Recognition of an iron-sulfur cluster assembly accessory protein by a nanobody

The target was an iron-sulfur cluster assembly accessory protein from Chloroflexota.

Target sequence: MAETPTVEPIVRFTDEAYAKLSEIISGHANPVAGLRLQITSREGGQFHHLLSLVEDGAQAEGDLKIEAGDICVFTDQRSAPYLRNVEVHYFEEGDERGLEFRNPNPLWTDPREFQIQDLFDQFINPQISAHGGRIELIAVEGRTAYVEFSGGCVGCGMINVTLQQGVEVAVKENVPDIDQIVDATDHNSGTNPYYQPSKK

Starting nanobody, numbered sequentially along the chain: EVKLVESGGGLVQPGGSLRLSCAASGSISITYIMGWYRQTPGKQRDLVADIRSNGSTNYGDSVKGRFTISRDNTKNTVYLQMNSLKPEDTAVYYCYGFFQNFRRYWGQGTQVTVSS

The predicted pose of the binder on its target:
Amino acid sequence: MAETPTVEPIVRFTDEAYAKLSEIISGHANPVAGLRLQITSREGGQFHHLLSLVEDGAQAEGDLKIEAGDICVFTDQRSAPYLRNVEVHYFEEGDERGLEFRNPNPLWTDPREFQIQDLFDQFINPQISAHGGRIELIAVEGRTAYVEFSGGCVGCGMINVTLQQGVEVAVKENVPDIDQIVDATDHNSGTNPYYQPSKK
Amino acid sequence: EVKLVESGGGLVQPGGSLRLSCAASGSISITYIMGWYRQTPGKQRDLVADIRSNGSTNYGDSVKGRFTISRDNTKNTVYLQMNSLKPEDTAVYYCYGFFQNFRRYWGQGTQVTVSS
């Protein structure tokens, strides 16, 4: 299948955002394939978004194409379910100018996802925060929960196999229909969280 | 994470010229737009000129034909050549830029005063 049938997100740009982004695209030195829109975290109980410019030939493998009007928009598979009816606005407030993302989606679309994150926030994160650590749910797909470890101890070994096994036991005991936890953290850099589906 | 530093402001007589420069430093991977706004006391900032990475430019109506914006992409630096200066050009001139995160950054401003 050349096109994915799983998500029909509709992203729209306010007139202000469309005008500014079109100006940037048309003014860019190299040919532009479009923009990339991602959900990067849910820290603080709200979506955090990243919009980036994609030059011709720089499209990421596995990206999905989003319905977004005249601007070609791409996203990763994890973000797509959370991008339905997202509105991108370009604001000018006194001297401040930037992008605003108005995302009406629930933070989680699967009830198990809320249960897992709630378990993390109530029981796991308080214990690991003393070392600057944090675990967050990325998504649930099928019977697998994908997670990310972050904080000051990502590279120091505080996040280890024993912790992940304990998290897996806790999730399986408290959340129906989850068989495994997959660590999707980029432990090498902490700046580019490529998904790695290896068993951990 | 991005810092803009202006230079080249000062006092000049009507009809004179000045050249402003603004260098961007910090974590810069892509520079979309750089340019200049100006502000007189009690008023909002007005566009003077900006330039995109492909070299295309916009100018405010009051400066067209007198000011020229240019850019050195290798140094993340923008220049504003101001000719035929008038007392009405007296203002604080602010460098601005849009970079890879689609955020606008401002410099601290440089005073340009045109008076006899």

All structures and binding effects described here were computed, and none was measured.

The first step made the changes R52->T and S53->G in the nanobody's CDR2 and R104->Y in CDR3. Predicted affinity decreased relative to the parent, the best design so far, which here was the starting nanobody. In the parent, R52 formed a salt bridge with target E23, S53 hydrogen-bonded to the backbone of target G27 and A29, and R104 lay against the like-charged target R97. The variant could not be placed reliably on the target. Losing the salt bridge was a plausible cost, but the changes could not be judged separately, and all were dropped.

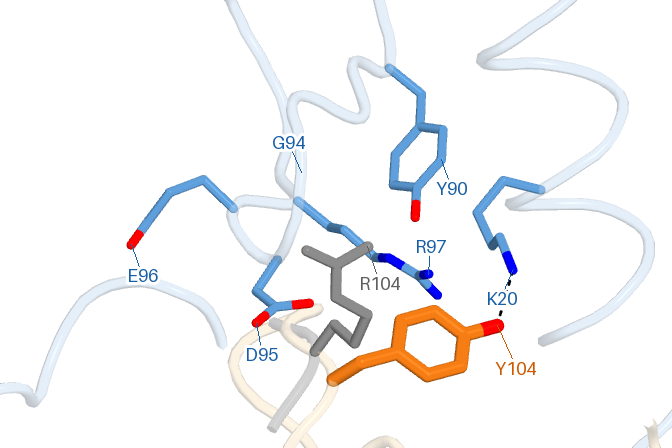
R104->Y near target D95, E96 and R97, with the old side chain in gray, the new one in orange and target residues in blue. In every panel, a dashed line is a polar contact in that particular model; the text counts only contacts that most of the models share.

The second step combined I33->L in CDR1, R52->Y in CDR2 and F98->L in CDR3, and it scored below the parent. Binder I33 had only grazed target K20 and E23, while F98 had rested on target Y90. No dependable binding geometry emerged for the variant. Tyrosine retains much of arginine's bulk but has no positive charge to offer target E23, which may have contributed.

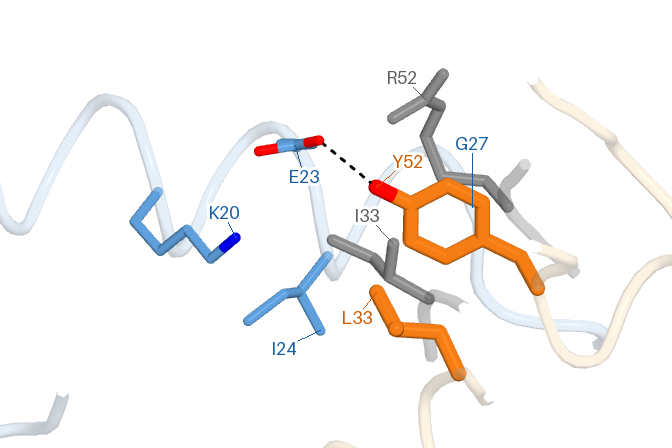
R52->Y and I33->L, with target K20, E23, I24 and G27.

With R52->H in CDR2 and Q100->W and F102->Y in CDR3, predicted affinity again decreased. The parent's Q100 made only glancing contact with target L51, but F102 sat among target L21, I24, L51, S52 and L99. A tyrosine hydroxyl would probably be costly to bury in such nonpolar surroundings, and histidine, short and usually neutral, is a poor substitute in a salt bridge. The variant's position was uncertain, so neither explanation could be confirmed.

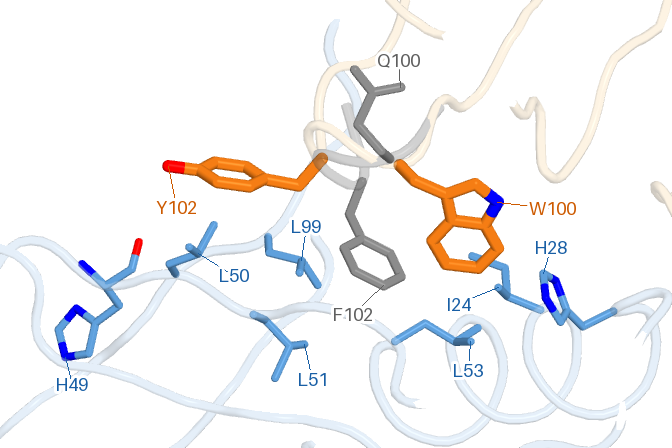
F102->Y and Q100->W laid onto the parent's pose, with target I24, L50, L51, L53 and L99.

Next came I33->T, N54->E and R103->G, one change in each CDR, which together scored below the parent. Binder N54 had hydrogen-bonded to the backbone of target S26 and G27 at the end of a helix, and R103 had lightly touched target E96 and R97. A glutamate side chain cannot donate a hydrogen bond as asparagine does, and its charge is generally unwelcome at a helix's C-terminal end. This remained an inference, since the new complex was poorly defined.

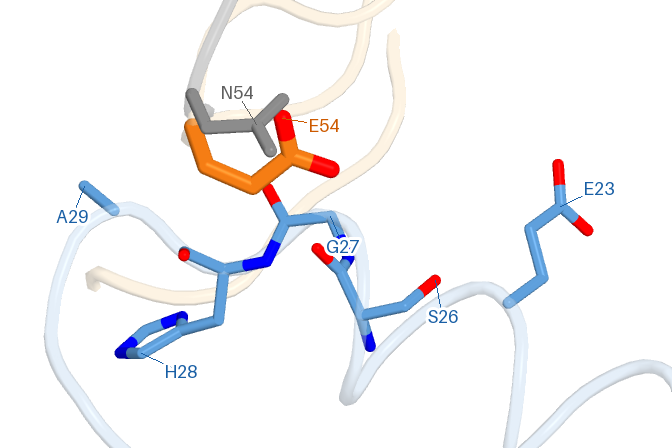
N54->E laid onto the parent's pose, with target S26, G27, H28 and A29.

The fifth step introduced I33->F, F98->A and R104->L, and predicted affinity fell. Leucine removed the positive charge beside target R97, while alanine removed the ring that had met target Y90. Any relief of repulsion was apparently outweighed, but without a trustworthy model of the complex the loss could not be assigned to one change.

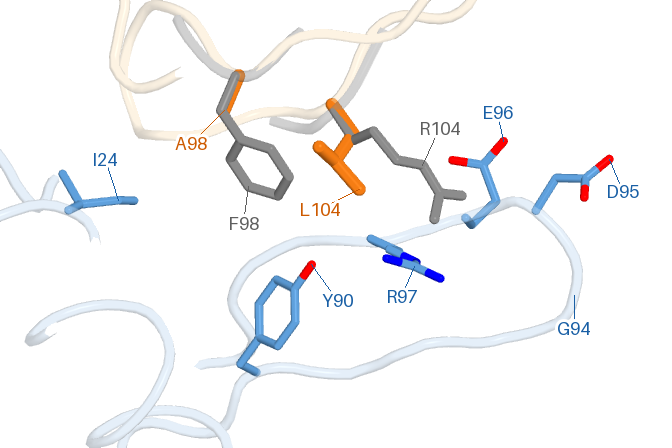
R104->L and F98->A laid onto the parent's pose, with target I24, Y90, D95 and R97.

A variant carrying I33->R, N54->S and F102->Q also scored below the parent. Its contacts could not be established. Serine might have been too short to reach the backbone of target S26, and glutamine put a polar amide where the binder's ring had been surrounded by the target's aliphatic side chains. The arginine at position 33 could equally have played a part.

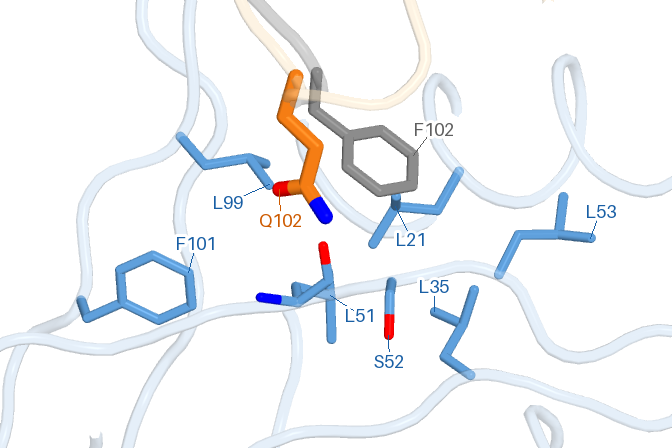
F102->Q laid onto the parent's pose, with target L21, L35, L51, L53 and L99.

The seventh step made F98->M alone and left predicted affinity about the same. The flexible methionine kept the contact with target Y90 and also reached K20 and I24 on the target's helix. This wider reach brought no clear gain, and the starting nanobody remained the parent.

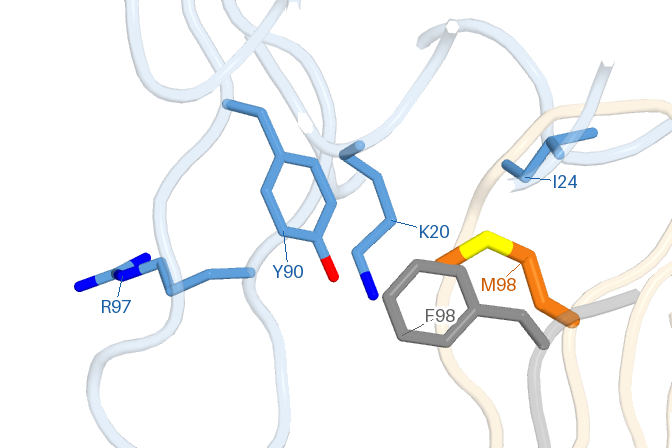
F98->M, with target K20, I24, Y90 and R97.

At the same position, F98->L scored roughly level with the parent. Leucine leaned on target I24 in place of Y90, exchanging one nonpolar contact for another. The change was not kept, but it suggested that position 98 did not require an aromatic ring, and that this leucine alone did not account for the decrease in the second step.

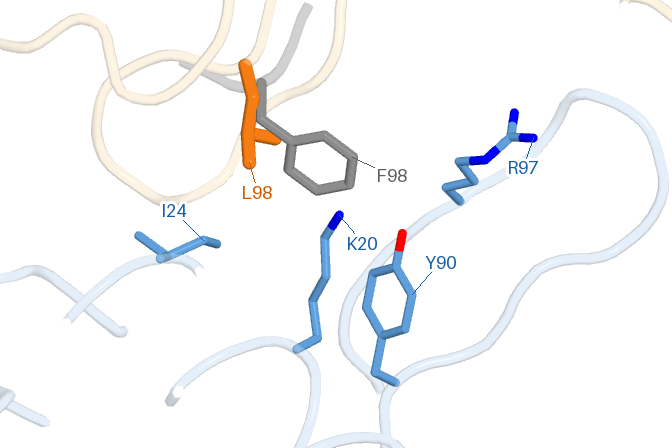
F98->L, with target K20, I24, Y90 and R97.

The single CDR3 change R103->N decreased predicted affinity. The arginine had only brushed target E96 and R97, and the variant had no well-defined placement, so the contacts did not explain the result. Longer-range attraction to this acidic target, or an influence on the shape of CDR3, was possible.

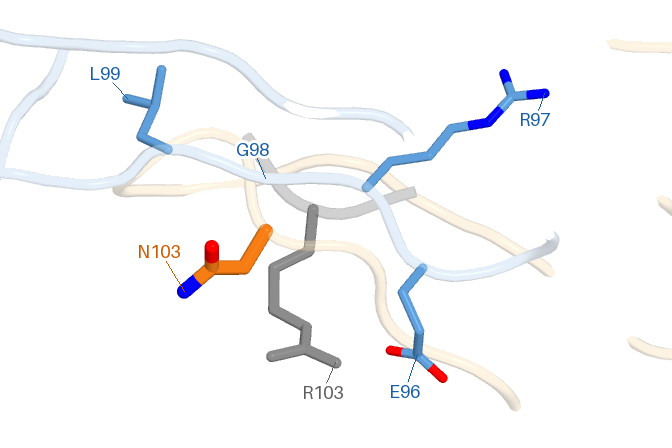
R103->N, with target E96, R97, G98 and L99.

The tenth step, F98->K, scored below the parent. Although the variant's binding mode was unresolved, lysine in the parent's geometry would have brought a positive charge close to target K20 and R97 and into the largely nonpolar space by I24 and Y90. Since methionine and leucine had been tolerated, charge was a likelier cause than the loss of the ring.

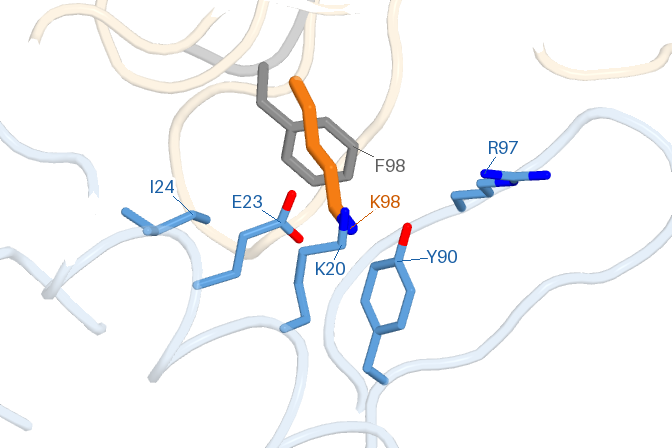
F98->K laid onto the parent's pose, with target K20, I24, Y90 and R97.

When I33->Y was made alone in CDR1, predicted affinity decreased. Isoleucine had scarcely reached target K20 and E23, and the larger side chain yielded no reliable complex in which to look for new contacts. Whether the ring or its hydroxyl was responsible could not be told from this step.

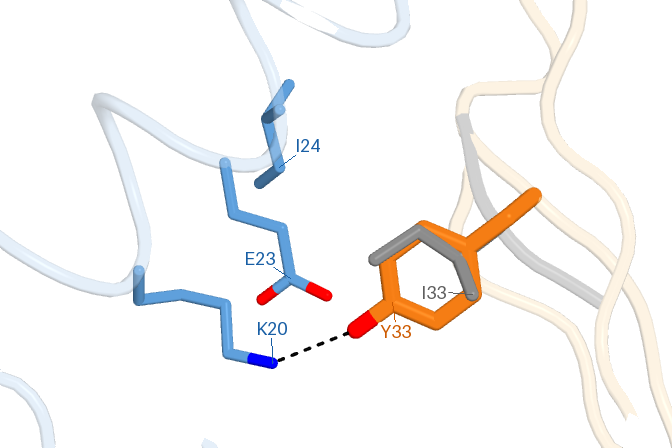
I33->Y, with target K20, E23 and I24.

The twelfth step combined I33->F, S53->G and R104->N, and predicted affinity increased greatly. Binder F33 lay against target K20, which isoleucine had hardly touched. G53 gave up serine's side-chain hydrogen bonds but preserved the backbone-to-backbone bond with target G27. N104 stayed in contact with target R97, now without charge repulsion, and hydrogen-bonded to the backbone of target D95 and R97.

No change could take the credit alone. I33->F and S53->G had each appeared in a combination that scored below the parent, which showed how little a failed combination says about its members. All three changes were carried forward in the new parent.

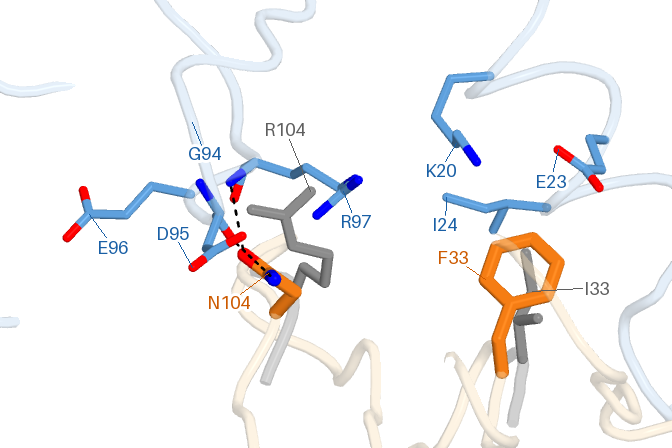
R104->N and I33->F, with target K20, E23, I24, D95 and R97.

On this background, I30->L in CDR1 scored below the parent. Leucine settled against target H28, with which isoleucine had made only marginal contact. The closer packing did not explain the decrease, and the change was discarded.

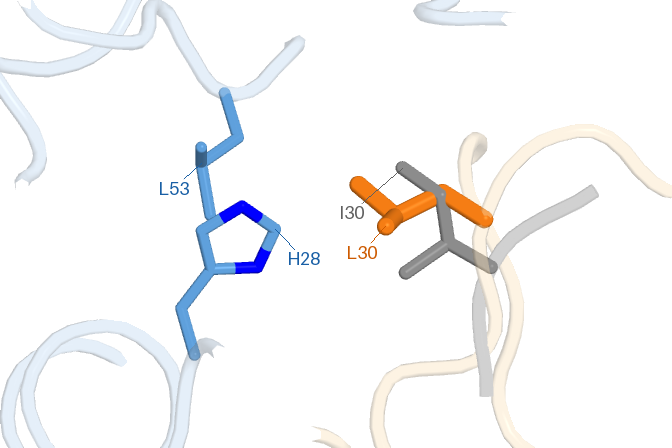
I30->L, with target H28 and L53.

The change N104->L produced a large decrease in predicted affinity. Leucine still touched target R97, but the hydrogen bonds to the backbone of D95 and R97 disappeared, as did a contact between binder F98 and target R97. Because leucine and asparagine are both neutral and similar in size, the comparison suggested that the amide's hydrogen bonds mattered, beyond the mere removal of arginine's charge. N104 was retained.

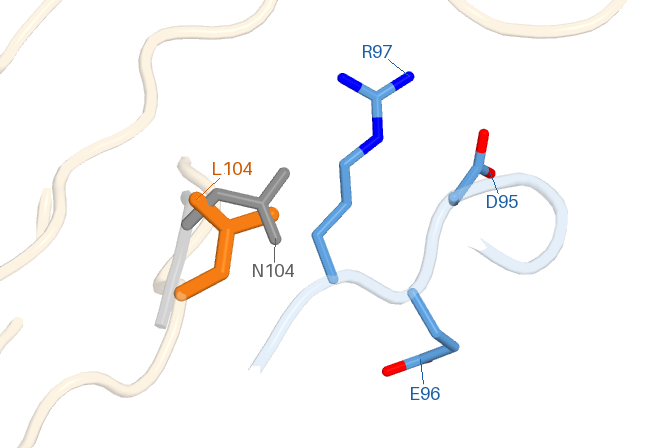
N104->L, with target D95, E96 and R97.

In CDR2, G53->L scored far below the parent. Glycine had bonded to target G27 through its main chain, whereas the leucine variant could not be positioned with any certainty. Both serine and glycine had supported this close approach of the two backbones, so a bulky, branched side chain probably crowded the contact or distorted the loop.

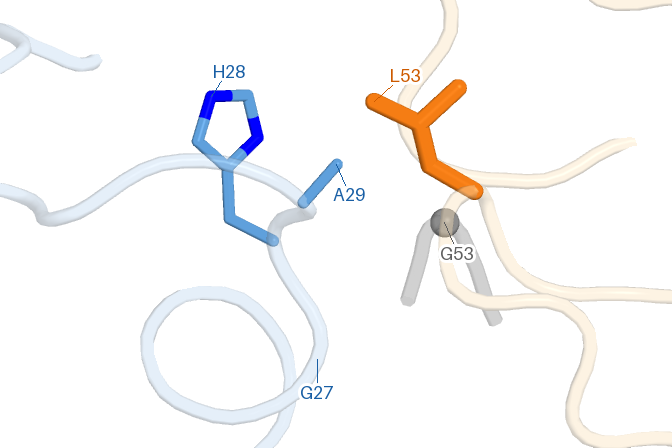
G53->L, with target G27, H28 and A29.

The sixteenth step repeated F98->M on the current parent, and predicted affinity increased. Here phenylalanine had contacted target I24, Y90 and R97, and methionine kept I24 and Y90 while releasing R97. That target arginine gained a hydrogen bond with binder Y37 and a contact with W106, both in the framework. Meanwhile binder N104 lost its hydrogen bond to target D95, and W106 no longer packed against that residue.

Removing the ring may have let target R97 settle more favorably against the framework. A change that had been neutral beside binder R104 thus helped beside N104, although the two parents also differed at positions 33 and 53. The variant became the parent.

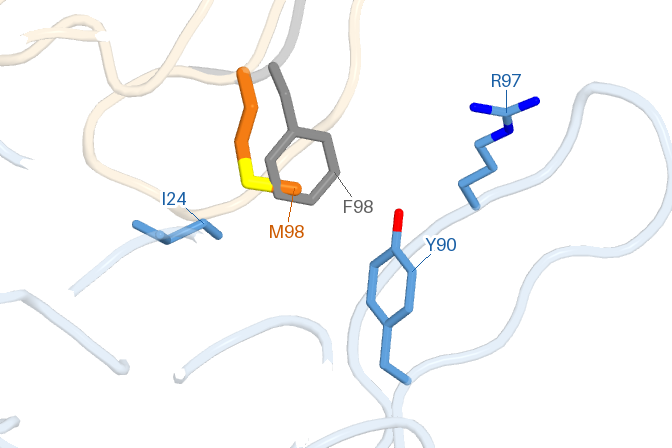
F98->M, with target I24, Y90 and R97.

The next step, I30->E in CDR1, scored above the parent and was kept. Glutamate packed against target H28, although it also came near the like-charged target E55, and binder M98 lost its contact with target Y90. Leucine had reached H28 too, in an earlier parent, yet had decreased predicted affinity, so packing alone was an unlikely explanation. A polar side chain may have better suited this edge of the interface and the neighboring histidine, but the contacts did not settle the matter.

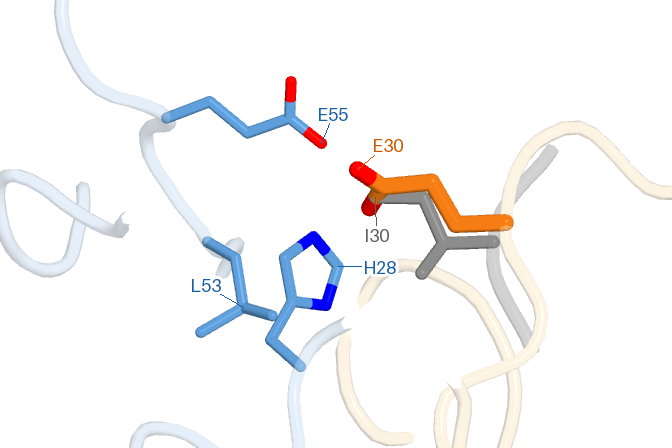
I30->E, with target H28, L53 and E55.

This variant was the best design overall. It carried I30->E, I33->F, S53->G, F98->M and R104->N, scored far above the starting nanobody and had a confidently predicted interface.

Final sequence: EVKLVESGGGLVQPGGSLRLSCAASGSISETYFMGWYRQTPGKQRDLVADIRGNGSTNYGDSVKGRFTISRDNTKNTVYLQMNSLKPEDTAVYYCYGMFQNFRNYWGQGTQVTVSS

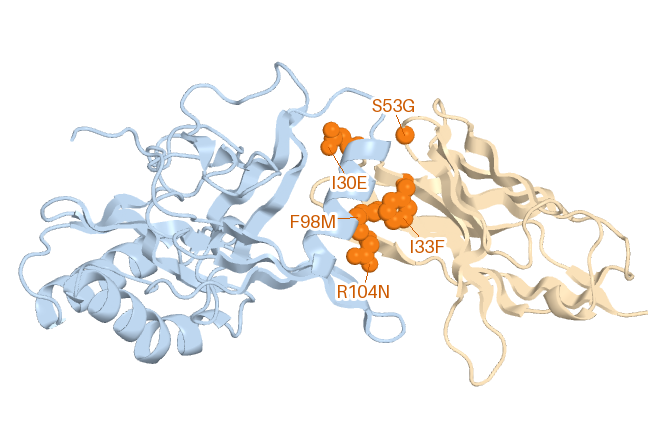
The whole final complex, with the target in pale blue, the binder in pale orange and the side chains that differ from the start as orange spheres.

Taken together, the predictions favored a nonpolar center flanked by hydrogen bonds to the target's backbone. Binder F102 occupied a site lined by target L21, I24, L35, L51, S52, L53 and L99, while binder Y32, F33 and M98 gathered around target I24. Position 98 suited a sizable uncharged, nonpolar side chain, with methionine preferred to phenylalanine in the later background. Phenylalanine at 33 was supported only as part of a combination.

On one flank, the predictions favored a small residue at binder position 53 and retained N54 against the backbone of target S26 and G27, with binder R52 paired to target E23 and a glutamate at 30 beside target H28. On the other, they favored a neutral, hydrogen-bonding asparagine at 104, joined by framework Y37, R45 and W106 around target D95 and R97.

The single changes that the predictions disfavored most were leucine at 53 or 104, followed by lysine at 98, tyrosine at 33, leucine at 30 and asparagine at 103. Every variant that replaced R52, N54 or F102 also scored below its parent, which argued for keeping them, although none was changed in isolation.